Fitting a minibinder to a CRISPR-associated RAMP protein

This site on a bacterial CRISPR-associated RAMP superfamily protein mixes charged side chains with exposed hydrophobic ones, many on loops. A binder has to cover the oily parts while repaying the polar groups for any water it displaces.

Target sequence: MALLKAKISIKGKRPLLFHRFSVDSIPLERQERTGVAGNNPEEWKNTVLKTQDNQLYLESSYIFGCLRDGGKHIKSGRGTLQAKVASTLVVLEEIILLDQYLPSEELLTQDKTQPVYLDIRGVKNPNSKGSMHIRYRVAAAPGWSTSFSIEWENTLISRNEMTSILNSAGSFVGLGDGRSIGFGRFEVTKFKVQTQ

Starting 83-residue minibinder: QDELDESIIKAFADRYPDADEKMLDRIRNVSDNIIVFGDPGGIDSEDVYLLYNLYKLGKEEGLEKKIPKRLWDFLIRQFKKLD

Predicted complex (target, then binder):
Amino acid sequence: MALLKAKISIKGKRPLLFHRFSVDSIPLERQERTGVAGNNPEEWKNTVLKTQDNQLYLESSYIFGCLRDGGKHIKSGRGTLQAKVASTLVVLEEIILLDQYLPSEELLTQDKTQPVYLDIRGVKNPNSKGSMHIRYRVAAAPGWSTSFSIEWENTLISRNEMTSILNSAGSFVGLGDGRSIGFGRFEVTKFKVQTQ
Amino acid sequence: QDELDESIIKAFADRYPDADEKMLDRIRNVSDNIIVFGDPGGIDSEDVYLLYNLYKLGKEEGLEKKIPKRLWDFLIRQFKKLD
């Protein structure tokens, strides 16, 4: 039995869209009927994740869920690595700090050339009969980066299998909002297993 | 039961004809995660909306007994206050 710890660094290949899980984001039935839901342009303030010093972050559970799903299609015995990730993987930090900061509100624009910008897009809902819901979300431009630490049982998931999980998670799962249309994808830039 | 029954997925598709195959695969994946692991994993706002539509389908079509208890309890906990 051997617990391994590793420091992982990742770099974003696609924009990362920040959101917080909230049932308050579900549109009222009345708004669904209008074709374009009246939406609060200030909603990004309720969905962004940042420290008091405006450093952007992700919750540990977002990393864990991403890596678990990264194992979903990698065969292991009679199943996949997904169940093994669920049984042994721990993301050691509670808060996963990004290297990017939220700028002051007057500098937060739709300009995608900035490191952090405001993403505004319509989202269709199968329930809405063609109507759209407008979402206002903070986005970190490609090149966003962060690091985190993981611990797992090496006899359940080998070092090579963990590499495969990390690459699958970055290429096919992603982080944050809009993942179904390709947001939140990343590459692994460091995988350093601690020897002691 | 380790996955959402395909009869429920078919009912979802029939009730929401604008749901494409990507949306159906997403509701399968997030539902299966809840059934198997007790949590949805890393979900986004579209997943939340799909789960809400599943909750409404279960209530409006009387399908709650066909939905695994772990999933139905999650849907109740998240969405009942919106009734």

All structures here, and all verdicts on binding, are computed rather than measured. Each candidate is built on the current lead and compared with it. Residues belong to the binder unless marked as the target's.

Problem: R15 in helix 1 grazes target N127, and Y52 in helix 3 rests on target I26. Does R15K/Y52F affect binding?

Solution: It isn't predicted to, so the start remains the lead. K15 has no stable contact and F52 only brushes target I26 and E29, suggesting that neither original side chain is essential.

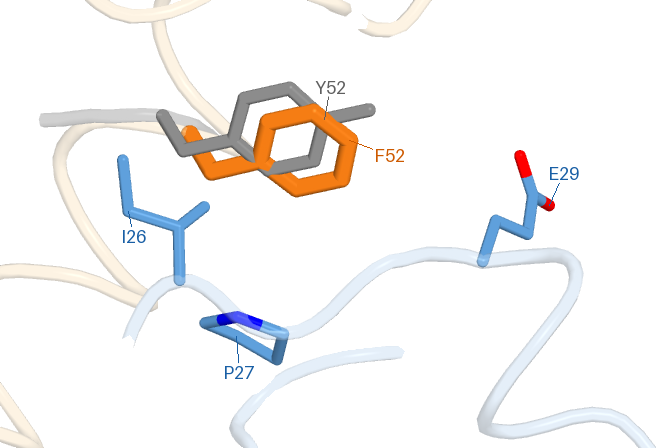
Y52F near target I26, P27 and E29, with the old side chain gray, the new one orange and target residues blue. Throughout, dashed lines are the polar contacts of just the one model drawn; only those that persist from model to model count as bonds in the text.

Problem: R26 in helix 2 lies against target S180 and hydrogen-bonds to it. Does R26E weaken the interaction?

Solution: No, modelled binding is essentially unaffected, and the lead stands. E26 lets go of the target, though new packing elsewhere, including L50 on target P126, may compensate.

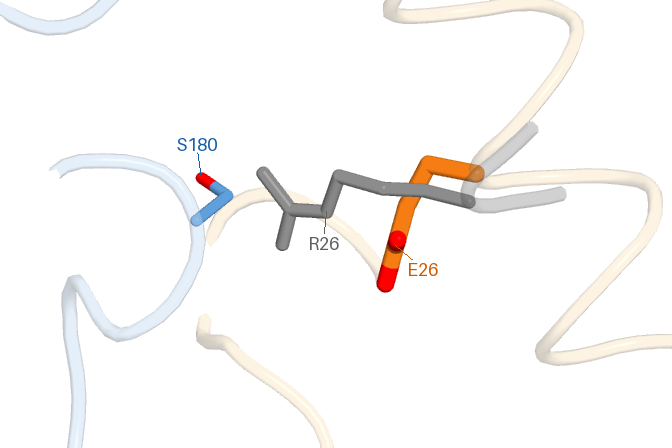
R26E beside target S180.

Problem: Q78 in helix 4 just reaches target F21 and V23. Is binding preserved, improved or reduced by Q78L?

Solution: Improved, by prediction, making this the current lead. Leucine settles against both residues, plausibly covering this oily patch better, and L82 also meets target V23.

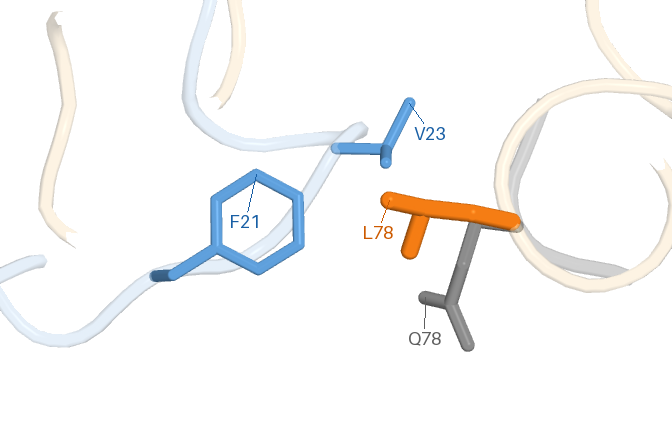
Q78L beside target F21 and V23.

Problem: The backbone of loop residue G42 hydrogen-bonds to target R179, while S45 in helix 3 touches target H19 and bonds to target R135 and D177. True or false: G42W/S45W strengthens binding.

Solution: False; predicted binding weakens, and the pair is dropped. W42 lies against target Y62, G176 and R179, and W45 against target H19, F21 and L28. The added bulk may not repay the loss of serine's hydrogen bonds.

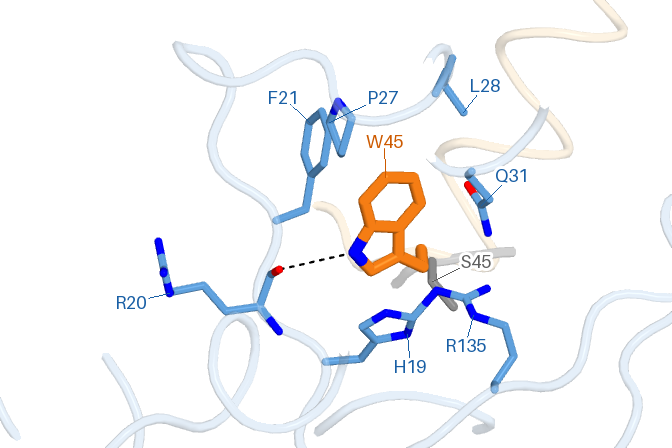
S45W among target H19, F21, L28 and R135.

Problem: G42 bonds to target R179, which its loop neighbor I43 skims. What happens with G42D/I43E?

Solution: Binding is expected to fall, so the lead stays. D42 meets target Y62 and G176, and E43 meets target H19 and F21. Stripping water from two acids beside aromatic rings may be costly.

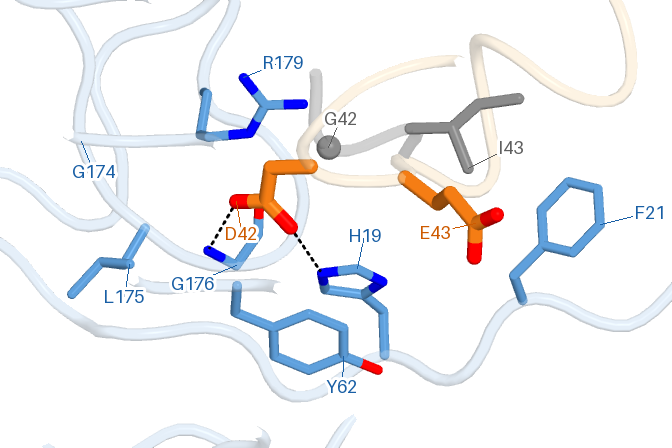
G42D/I43E near target H19, F21, Y62, G176 and R179.

Problem: Loop residue D39 forms a salt bridge and a backbone hydrogen bond with target R68. Does D39N improve binding?

Solution: No, computed binding worsens, and D39 stays. Asparagine still hydrogen-bonds to target R68 but lacks the complementary charge. That may contribute, as may the loss of S45's bond to target R135.

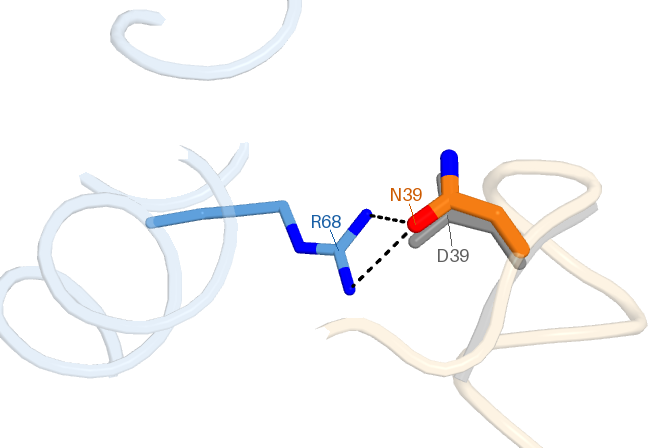
D39N beside target R68.

Problem: I43 lightly touches target R179, and D47 in helix 3 forms a salt bridge with it. Does I43L/D47E affect binding?

Solution: It seems to: predicted binding improves, and both substitutions carry forward. The L43 backbone bonds to target Y62 and E47 keeps the bridge, although D39 loses its own to target R68. Glutamate's reach may suit target R179, but neither substitution is tested alone.

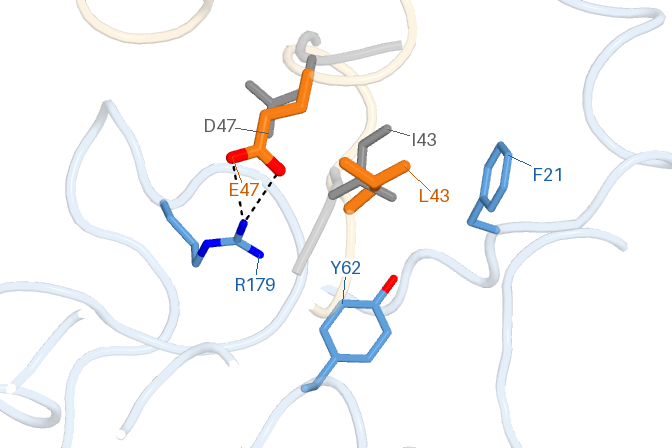
I43L/D47E near target F21, Y62 and R179.

Problem: Y49 in helix 3 contacts target E29, E32 and N125, while L82 in helix 4 contacts target I26 and R30. Does Y49T/L82K weaken the interaction?

Solution: No, it is modelled as about equal, and the lead is unchanged. T49 makes only glancing contacts and K82 leans on target V23. Tyrosine's hydrogen bonds to the two glutamates appear dispensable.

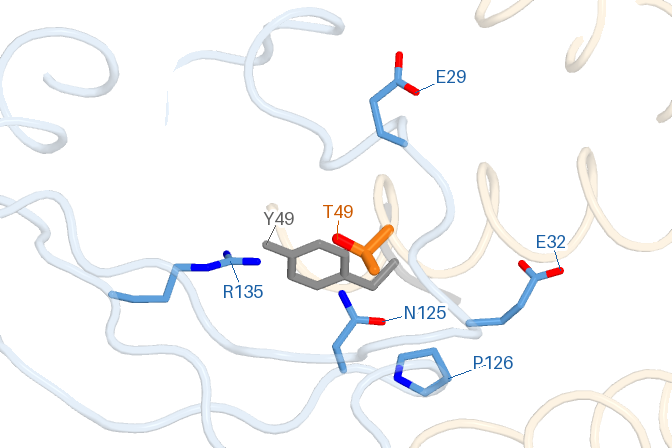
Y49T near target E29, E32, N125, P126 and R135.

Problem: D39 and G42 bond through their backbones to target R68 and R179, respectively. Is binding preserved, improved or reduced by D39S/G42I?

Solution: Reduced, in the prediction, so neither is kept. Both bonds survive and I42 presses on target Y62 and L175, but L43 loses its bond to target Y62. A branched side chain replacing glycine may distort the loop.

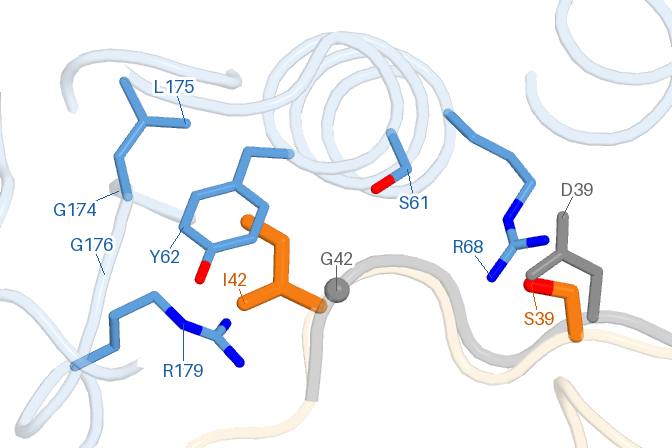
D39S/G42I near target Y62, R68, L175 and R179.

Problem: D32 in helix 2 has no lasting contact, and L78 sits on target F21. True or false: D32Y/L78Q strengthens binding.

Solution: True, predicted binding improves, giving a new lead. Y32 only grazes target Q82, and the restored Q78 still rests on target F21. These contacts don't explain the gain, given leucine's earlier advantage, though new hydrogen bonds from L43 and S45 to target H19 may help.

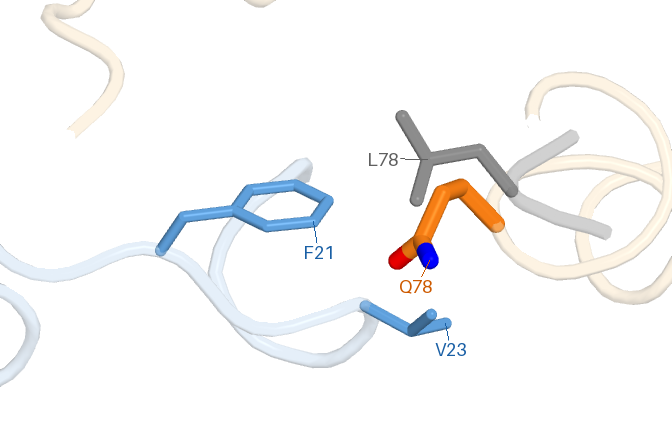
L78Q beside target F21 and V23.

Problem: Loop residue D44 nestles against target D177 and R179, bonding to the latter's backbone, while E47 pairs with that arginine's charge. What happens with D44P/E47G?

Solution: Computed binding drops sharply, and the lead holds. P44 hardly reaches either residue and G47 loses contact. Removing both acids probably releases target R179, and glycine may also loosen helix 3.

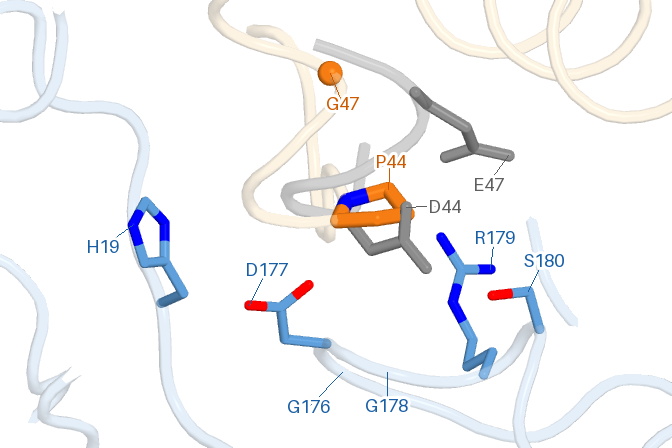
D44P/E47G near target D177, G178, R179 and S180.

Problem: R26 rests on target S180, close to the like charge of target R179, and F79 in helix 4 covers target F21 and I26. Does R26M/F79M improve binding?

Solution: No, it is predicted to make binding worse and is set aside. M26 still meets target S180, but M79 has no steady partner. Since position 26 tolerates glutamate in the starting design, lost aromatic packing is the likelier cause.

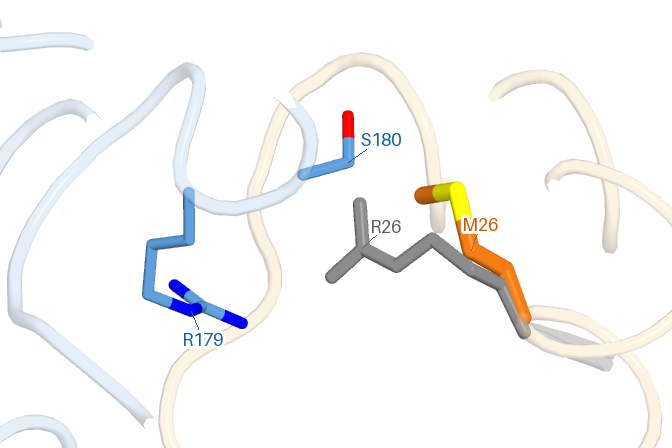
R26M beside target R179 and S180.

Problem: R26 touches target S180, and E47 bridges to target R179. Does R26E/E47Q affect binding?

Solution: Apparently so: modelled binding weakens, and the lead remains. E26 disengages, while Q47 offers target R179 only a neutral hydrogen bond. The earlier indifference to R26E points toward the missing salt bridge.

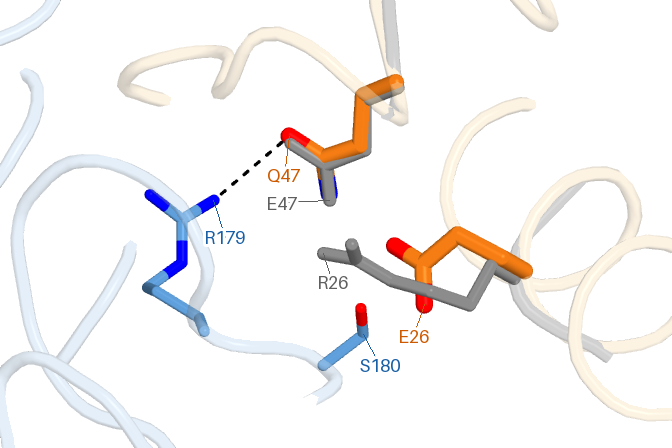
R26E/E47Q beside target R179 and S180.

Problem: N29 in helix 2 hydrogen-bonds to target D69 and K72, while Y49 now has no consistent contact. Does N29D/Y49D weaken the interaction?

Solution: No, predicted binding is much the same, and the pair is not adopted. D29 trades its hydrogen bonds for a salt bridge to target K72, perhaps an even exchange. D49 merely brushes target N125.

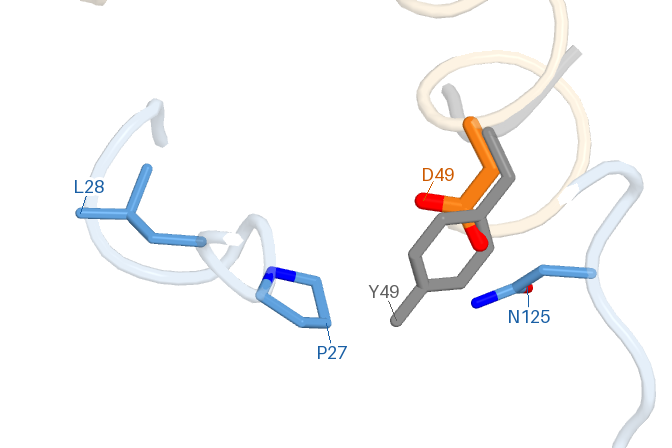
Y49D near target P27, L28 and N125.

Problem: L82 now lies against target V23. Is binding preserved, improved or reduced by L82Y?

Solution: Reduced, as computed, so leucine stays. Tyrosine adds a bond to the backbone of target V23 and reaches target I26. However, F79 leaves target F21 and S45 loses its bonds to target H19 and R137, suggesting that the ring shifts the binder.

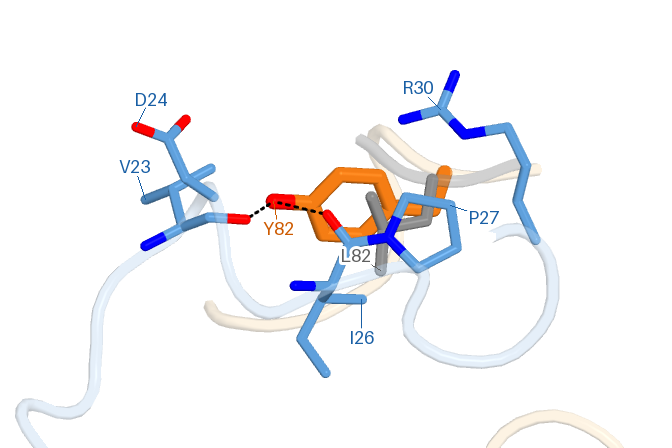
L82Y near target V23, I26 and R30.

Problem: E47 pairs with target R179. True or false: E47P strengthens binding.

Solution: False; predicted binding is far weaker. P47 makes no lasting contact, and backbone bonds from P40 and G42 to the target disappear. Proline removes the charge and probably disturbs helix 3 and the preceding loop.

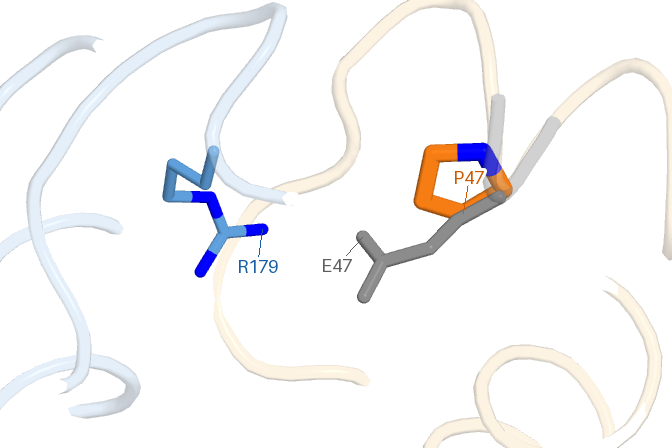
E47P beside target R179.

Problem: N29 bonds to target D69 and K72, and E47 to target R179. What happens with N29Y/E47D?

Solution: Binding is expected to fall steeply, and both are discarded. Y29 retains contact with both partners, but D47 scarcely reaches target R179. Aspartate forms that bridge in earlier leads, so its shorter reach may matter only alongside other changes, such as the bulky Y29.

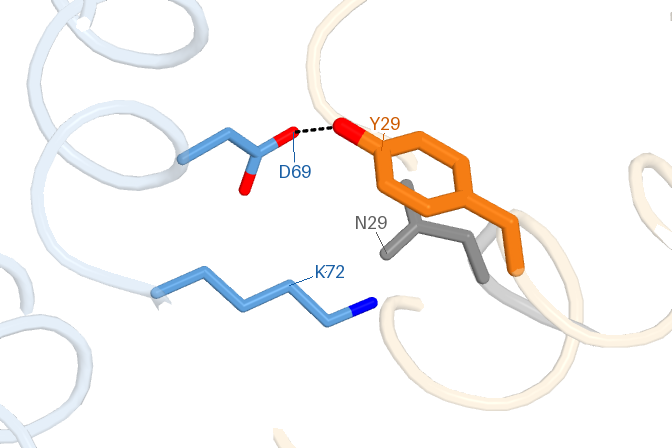
N29Y beside target D69 and K72.

Problem: E46 in helix 3 hydrogen-bonds to target S180. Does E46F improve binding?

Solution: No, modelled binding is much worse, and E46 stays. Phenylalanine only skims target K124, D177 and S180. A ring that cannot replace the hydrogen bond seems poorly suited to these polar surroundings.

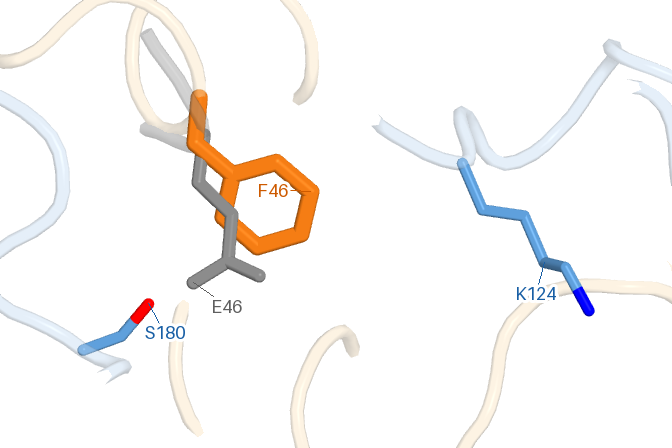
E46F beside target K124 and S180.

The best design overall is the D32Y/L78Q candidate, which differs from the start by D32Y/I43L/D47E and is predicted to bind far better.

Its sequence: QDELDESIIKAFADRYPDADEKMLDRIRNVSYNIIVFGDPGGLDSEEVYLLYNLYKLGKEEGLEKKIPKRLWDFLIRQFKKLD

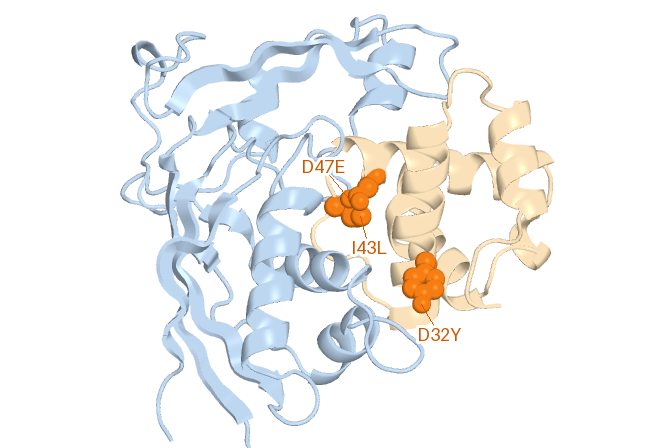
The final complex, with the target pale blue, the binder pale orange and the D32Y/I43L/D47E side chains as orange spheres.

The predictions favor a polar center facing the target's D177 to S180 loop: glutamate at 47 for target R179, glutamate at 46 for target S180, and small hydrogen-bonding residues at 44 and 45. Just before them, G42 and L43 supply backbone bonds, and aspartate is preferred to asparagine at 39. Much of this evidence comes from paired substitutions, so individual credit is uncertain.

Around that center, the predictions favor hydrophobic cover for target F21, V23 and I26, supplied by V48, F79 and L82. Positions 15, 26, 49 and 52 look more forgiving. The changes to avoid are replacing glycine at 42, putting aromatic bulk at 45, 46 or 82, removing the ring at 79, and giving up the salt bridge at 47.